# An antibody interface with a Flavobacteriales DUF3861 protein

A lysine in a loop just beyond a helix marked one end of the site on this DUF3861 family protein from Flavobacteriales, and both chains of the starting antibody Fv converged on it. All structures and binding changes described here were computed, and none was measured experimentally.

Target: MGKKSNKYKLSLELIELIRPDNSEYLPIVIEFDNHDNIFKIIERMKKRNRFKTEQQSVEFAIGLKLFSEVMLKNKDNPLFE

Starting Fv: VH: QVQLQQSGADLVRPGASVKLSCTASGFSMVPSFIHWVKQRPEQGLEWIGRILVGIDDAKYAPKFQDKATLTADTSSNTAYLQLSSLTSEDTAVYYCGRGVSSFSWGQGTTLTVSS VL: DIVMTQSQKLMSTSVGDRVSITCKASQIVGKDVAWYQQKPGQSPKPLIYLASKRDTGVPDRFTGSGSGTDFTLTINNVQSDDLADYFCLQLYTLPHTFGAGTKLELK

The predicted pose of the binder on its target:
């Protein structure tokens, strides 16, 4: 209870496969905490205009925040050597 | 080989600003945490802050929040520490380091602030 | 801020001895403690991470132990090359904080 964190929800839904199969893929919903205001980080990345589309800046910011938090929470995992 | 190369020694006057650099070779700094550390004989080692290169998400120790600014330039694979309003208290060796569970350290940069 | 206390500033030893350097955190830090060796004029060299894991190339006579608040770096069969300053660092919470260091010297 000593640490305050912002709460976030992220969902991933499959819209279309290039090669359809017989599987049905339910949406994946994750809820996670982060002490940063991720939306301010996203706006900063959009202003940098480093990618072909604004959407790519959003994808990059979210992906790197998620990756870095997994790394920080799993410091002893050999994957992060 | 993974190495961090820091800029050379600098002599500056009180009141000025300085920008110290830390360049990676052998790896991309994206997505690295790059830390900065100040060392003085009487004060030991002090963590200044860290930056997550790529989105440039910087965090600072409270003592350095109005003194230090951390940035990075991914095109040159270089992280920067800017120190403002220099005083004699800023005379120190400054290290950069990469990691999450421990640091791989650069060689250090000696900054001298002298009137 | 978490204070990392190394209670001994200076320790005298002899080649071949076993030395234990301690570090106490003012709050629980789990296993998020690293140890560094520093010789005059050099940058710190990583020894131990996550309290007990040796960094690459570190001789096995260096061992780390502890969790929570009490941490120990043990050097078995001390060599003259081990004479240096030793620092702990907590990486559990921001701001990260160092111990003040312990200098290891020959008797």
């Amino acid at each position: 209870m000593g640490k305050k964190s912002n709460k976030y929800k992220l969902s991933l839904e499959l819209i279309e496969l290039i090669r359809p199969d017989n599987s049905e893929y339910l949406p994946i919903v994750i809820e996670f905490d982060n002490h940063d205001n991720i939306f301010k980080i996203i706006e900063r990345m959009k202003k940098r205009n480093r990618f072909k589309t604004e959407q790519q800046s959003v994808e990059f910011a979210i992906g790197l925040k998620l990756f870095s938090e997994v790394m920080l929470k799993n410091k002893d995992n050999p994957l992060f050597e | 080989q993974v190495q961090l190369q820091q800029s050379g020694a600098d002599l500056v006057r009180p009141g000025a600003s300085v920008k110290l650099s830390c360049t990676a070779s052998g790896f991309s700094m994206v997505p690295s945490f790059i830390h900065w550390v100040k060392q003085r004989p009487e004060q030991g080692l002090e963590w200044i802050g860290r930056i997550l290169v790529g989105i440039d998400d910087a965090k600072y120790a409270p003592k350095f929040q109005d003194k230090a600014t951390l940035t990075a330039d991914t095109s040159s694979n270089t992280a920067y520490l800017q120190l403002s309003s220099l005083t004699s208290e800023d005379t120190a060796v400054y290290y950069c380091g990469r990691g999450v569970s421990s640091f791989s350290w650069g060689q250090g940069t000696t900054l001298t602030v002298s009137s | 801020d978490i204070v990392m206390t190394q209670s001994q500033k200076l320790m005298s030893t002899s080649v071949g001895d076993r030395v234990s350097i301690t570090c106490k955190a003012s709050q629980i830090v789990g296993k998020d403690v690293a140890w560094y060796q520093q010789k005059p004029g050099q940058s710190p060299k990583p020894l131990i991470y996550l309290a007990s894991k040796r960094d690459t190339g570190v001789p096995d006579r260096f061992t780390g132990s502890g969790s929570g608040t009490d941490f120990t770096l043990t050097i078995n069969n001390v060599q003259s090359d081990d004479l240096a300053d030793y620092f702990c660092l907590q990486l559990y919470t921001l701001p990260h904080t160092f111990g003040a260091g312990t200098k290891l010297e020959l008797k």

Numbering runs sequentially along each chain. Antibody residues carry VH or VL, and all others belong to the target.

The lysine, K75, met VH V100, VL D32, VL L50 and the backbone of VL L91. VH P31, VH F33 and VH I55 covered a largely hydrophobic helical face, bordered by charged D36, R44, R48 and K65. Each variant was compared with the reference, the best design up to that point, which changed only where stated.

## The helical face and its borders

VH F33K with VL L50V was predicted to impair binding severely. No reliable complex emerged, but the original phenylalanine had covered S68, M71 and L72, a mostly nonpolar surface that probably accommodates a charge poorly.

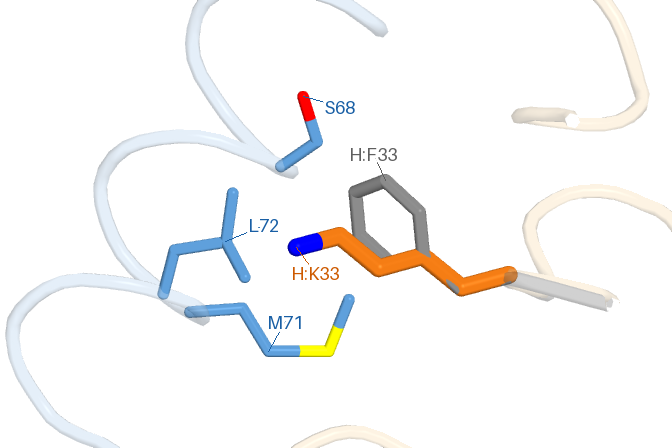
VH F33K is overlaid on the earlier design's pose beside S68, M71 and L72, with the old side chain gray, the new one orange and target residues blue. In every panel, a dashed line is a polar contact in that particular model; the text counts only contacts that most of the models share.

VH V53Y with VL L50A was expected to reduce affinity. The binding geometry was uncertain. VH V53 had only grazed L64, whereas VL L50 had rested against K75 and D76, which alanine may be too short to reach.

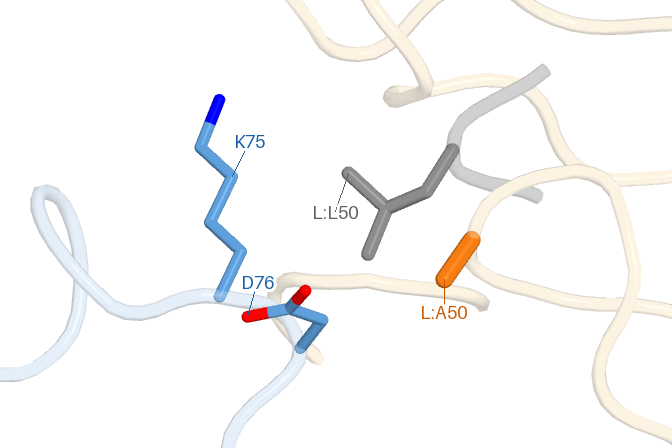
VL L50A is shown with K75 and D76.

Combining VH R50S and VH D57G was computed to be highly unfavorable. The model could not place this variant with confidence. It lacked both an arginine that had brushed L72 and the aspartate that had formed a salt bridge with K65.

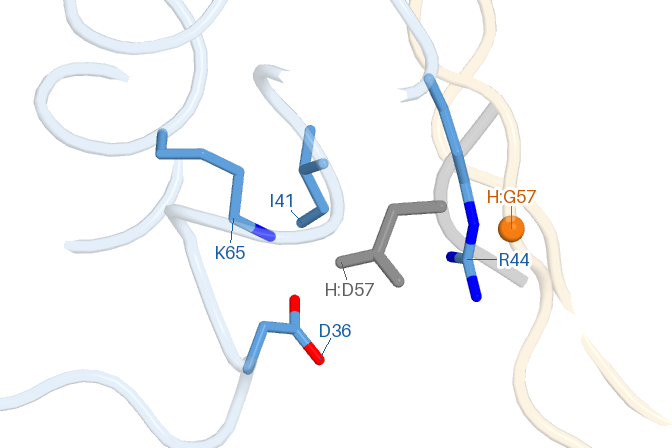
VH D57G is shown with D36, I41, R44 and K65.

With VH G54W and VH V100M, the Fv was less likely to bind, by the model, and its position was unresolved. Tryptophan may have crowded the space near M45, F60 and L64, while flexible methionine replaced a compact valine against M71, L72 and K75.

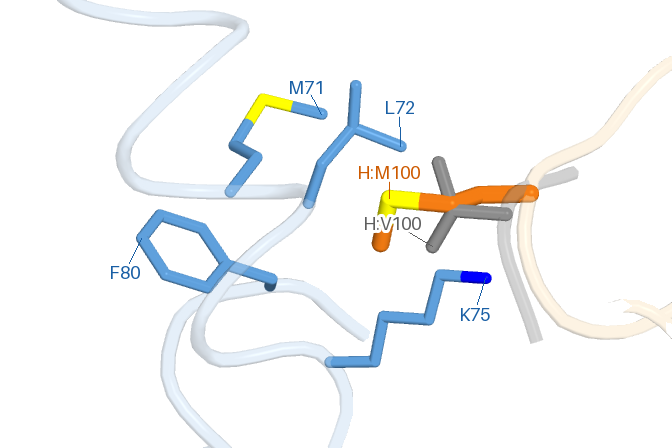
VH V100M is shown with M71, L72, K75 and F80.

VH P31F with VH G54P was predicted to diminish binding. No dependable structure was obtained. Phenylalanine added bulk where proline had met L64 and F67, and the new proline may have restricted the CDR-H2 backbone.

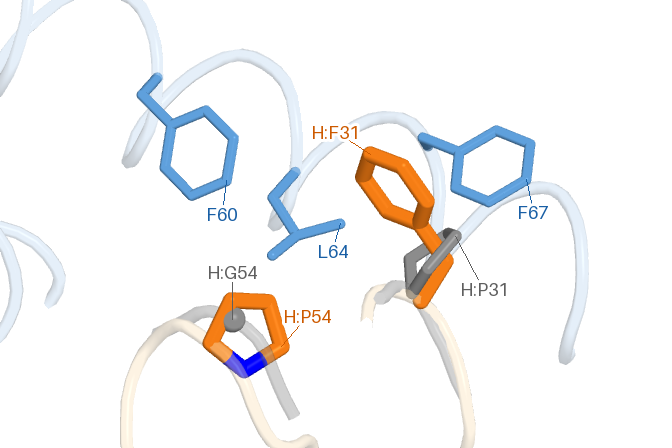
VH P31F and VH G54P are shown with F60, L64 and F67.

## The hydrophobic patch and neighboring arginines

VH P31L with VH I55L was expected to enhance affinity greatly, and this variant became the reference. VH L55 retained the contacts with I41, M45, F60, A61 and L64 and the backbone hydrogen bond to R44, and also reached K65. VH L31 kept L64 but not F67, and VH L52 left S68. Leucine's branching may have fitted the patch better at VH 55, although neither substitution was tested alone.

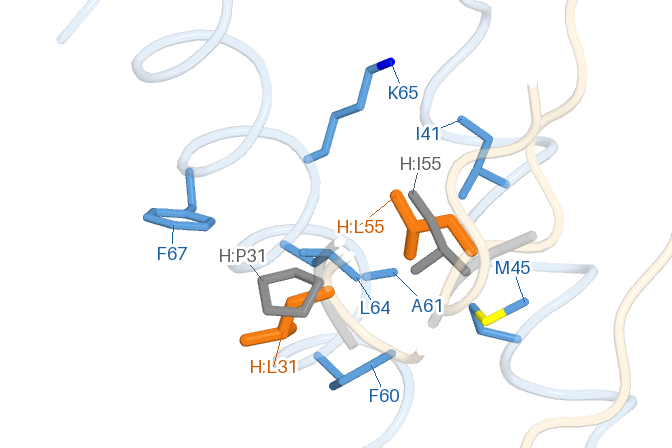
VH I55L and VH P31L are shown with I41, M45, F60, A61, L64, K65 and F67.

VH L31V with VH D56E left predicted binding essentially unchanged. Valine still touched L64, and VH L52 regained S68. The longer glutamate bridged to R50 as well as R48, but lost the aspartate's packing against R44 and M45.

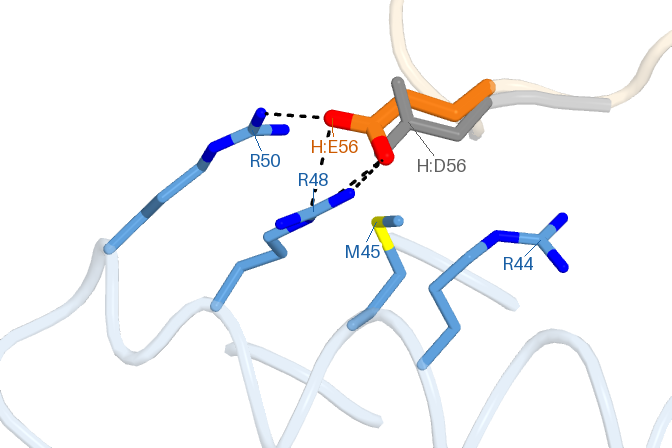
VH D56E is shown with R44, M45, R48 and R50.

Pairing VH V30A with VH D56E was computed to be about neutral. Glutamate again bridged R48 and R50, and VL Y49 gained a hydrogen bond to E81. Alanine gave up the valine's contact with F60, which may have offset these gains.

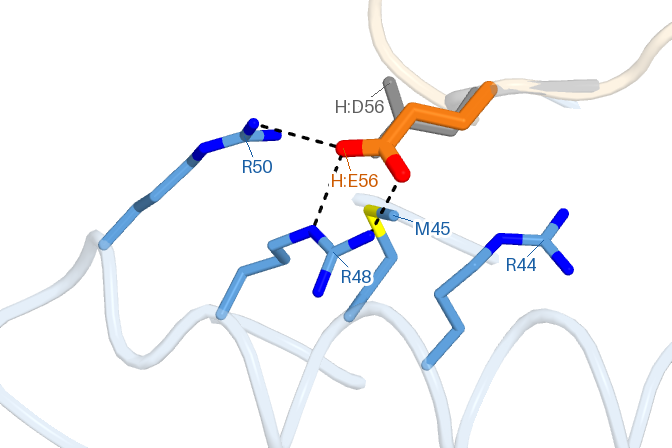
VH D56E in this variant is shown with R44, M45, R48 and R50.

VH G54P with VL D32G was predicted to diminish binding sharply. No trustworthy complex was modelled. In the reference, the VH G54 backbone had hydrogen-bonded to R50 and VL D32 had formed a salt bridge with K75, so both ends of the site were potentially disturbed.

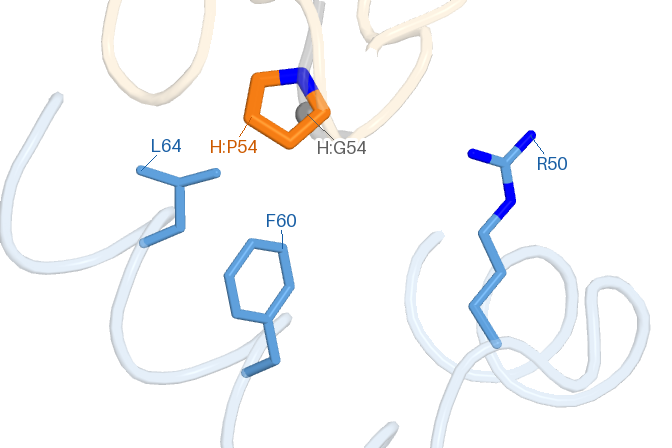
VH G54P is shown with R50, F60 and L64.

## The charged flanks and the helix between them

VH D57H with VL D32Y was computed to be unfavorable. Histidine hydrogen-bonded to D36 and R44, and VL Y49 to E81, but the salt bridges to K65 and K75 disappeared. Tyrosine lay against K75 without balancing its charge. VH L55 also lost F60, and VH V100 lost its backbone hydrogen bond to K75.

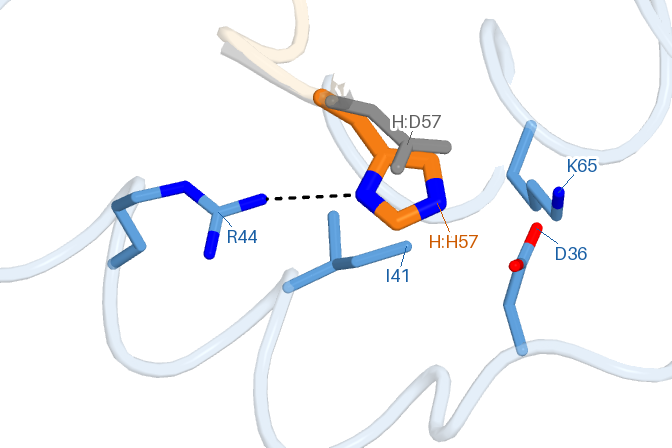
VH D57H is shown with D36, I41, R44 and K65.

The variant carrying VH F33L and VH D57T was far less likely to bind, by the model. Leucine reached L72 but not S68 or M71, suggesting that the ring's breadth mattered. Threonine exchanged the K65 salt bridge for a hydrogen bond to R44, and the VH V100 backbone again released K75.

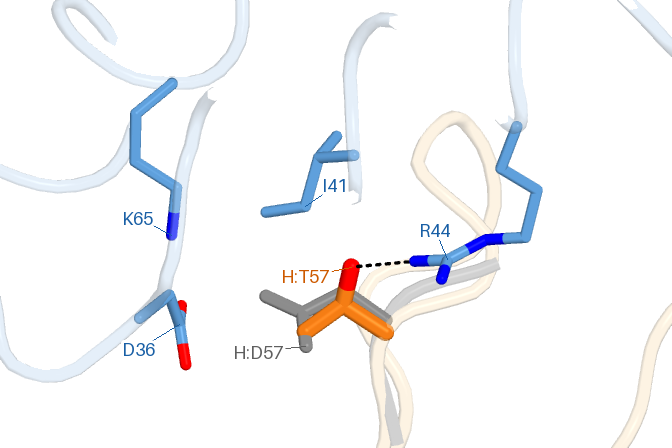
VH D57T is shown with D36, I41, R44 and K65.

VH F33G with VL D32R was expected to reduce affinity drastically. Although the geometry was unresolved, glycine offered no side chain to cover S68, M71 and L72, and arginine would probably repel K75.

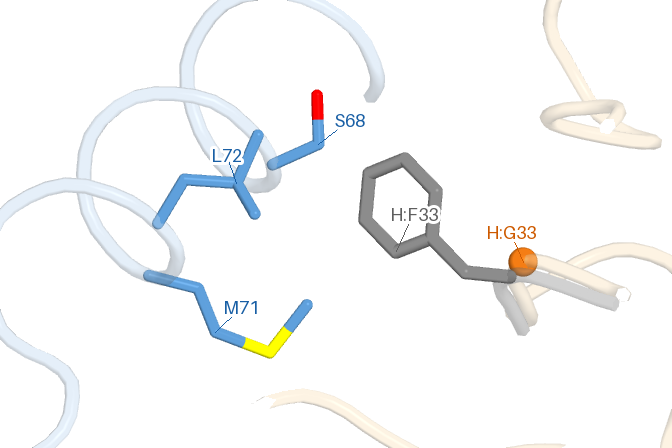
VH F33G is overlaid on the earlier design's pose beside S68, M71 and L72.

## CDR-H2 and the loops around K75

VH L55V with VH S101G was predicted to impair binding. The shorter valine no longer reached K65. Glycine, like serine, only skimmed K75, but that lysine lost its hydrogen bond to VH V100 and its packing with VL D32. Added contacts with F67, S68 and L72 apparently did not compensate.

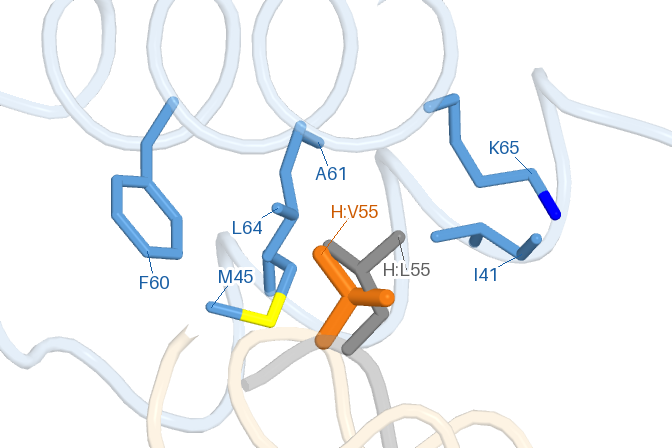
VH L55V is shown with I41, M45, F60, A61, L64 and K65.

VH K59R with VH V100I made little difference to computed affinity. Isoleucine added L72 to the valine's contacts with M71 and K75, while arginine failed to keep the lysine's salt bridge to D36. The effects may have cancelled.

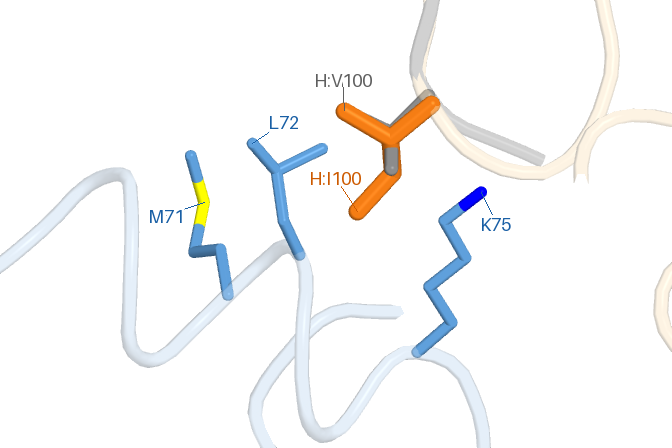
VH V100I is shown with M71, L72 and K75.

VH D56E with VH V100I was predicted to boost binding, and both were carried forward in the new reference. Glutamate bridged R48 and R50, and isoleucine covered M71, L72 and K75. Each had earlier been paired with substitutions that may have masked a benefit, though their separate contributions remained unknown.

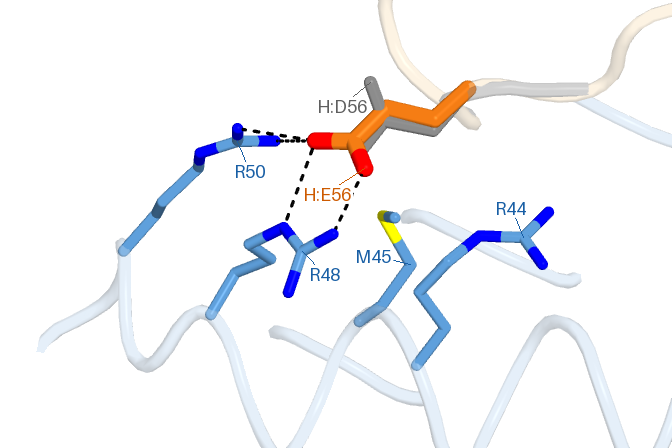
VH D56E in this combination is shown with R44, M45, R48 and R50.

VL D32K with VL L50Q was computed to be strongly unfavorable. The new lysine made no stable target contact, consistent with repulsion by K75. Glutamine touched D76 but not K75, and VL K53 lost its salt bridge to E81.

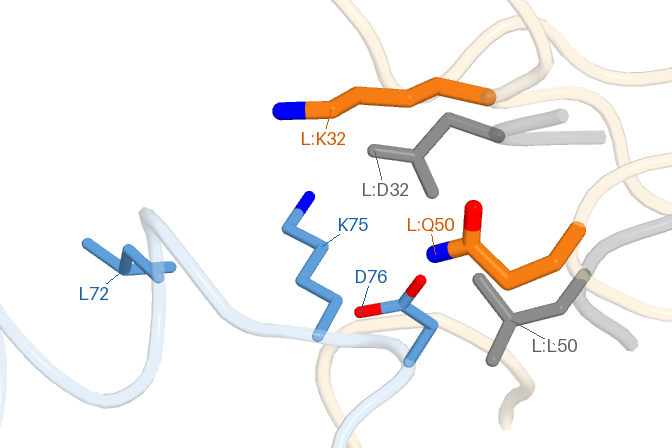
VL D32K and VL L50Q are shown with L72, K75 and D76.

VH L31T with VH D57N was predicted to improve binding and became the reference. Threonine maintained contact with L64, and VH L52 returned to S68. Asparagine gave up the K65 salt bridge but replaced a like-charge encounter with D36 by a hydrogen bond. That exchange may have helped, although neutrality alone was no guarantee, given the earlier glycine, histidine and threonine variants at VH 57.

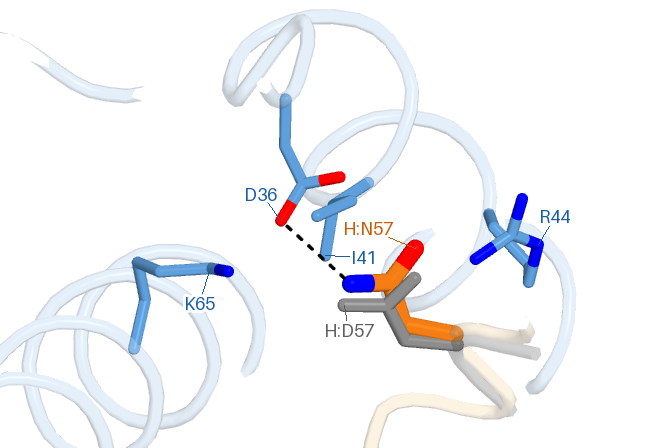
VH D57N is shown with D36, I41, R44 and K65.

## Requirements of the site

The best design overall carried VH P31T, I55L, D56E, D57N and V100I, with VL unchanged. Its interface was modelled confidently, and it was far more likely to bind than the starting Fv, by the model.

Final Fv: VH: QVQLQQSGADLVRPGASVKLSCTASGFSMVTSFIHWVKQRPEQGLEWIGRILVGLENAKYAPKFQDKATLTADTSSNTAYLQLSSLTSEDTAVYYCGRGISSFSWGQGTTLTVSS VL: DIVMTQSQKLMSTSVGDRVSITCKASQIVGKDVAWYQQKPGQSPKPLIYLASKRDTGVPDRFTGSGSGTDFTLTINNVQSDDLADYFCLQLYTLPHTFGAGTKLELK

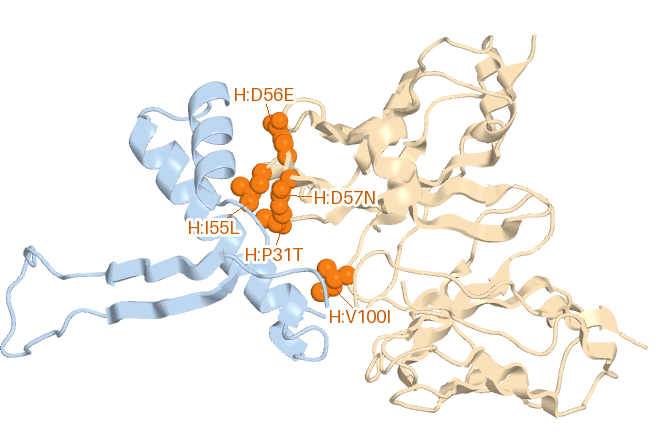
The final complex is shown with the target pale blue, the Fv pale orange and the substituted side chains as orange spheres.

The predictions favored nonpolar coverage of the helices: leucine at VH 55 across the patch from I41 to K65, phenylalanine at VH 33 over S68 and L72, and isoleucine at VH 100 against M71, L72 and K75. VH 31 accepted leucine, valine or threonine beside L64. At the edges, they favored glutamate at VH 56 for R48 and R50, asparagine at VH 57 and lysine at VH 59 for D36, and aspartate at VL 32 with leucine at VL 50 for K75.

Because substitutions came in pairs, individual preferences were inferred. The predictions argued against a smaller or charged residue at VH 33, proline or tryptophan at VH 54, replacing VL L50, and removing or reversing the negative charge facing K75.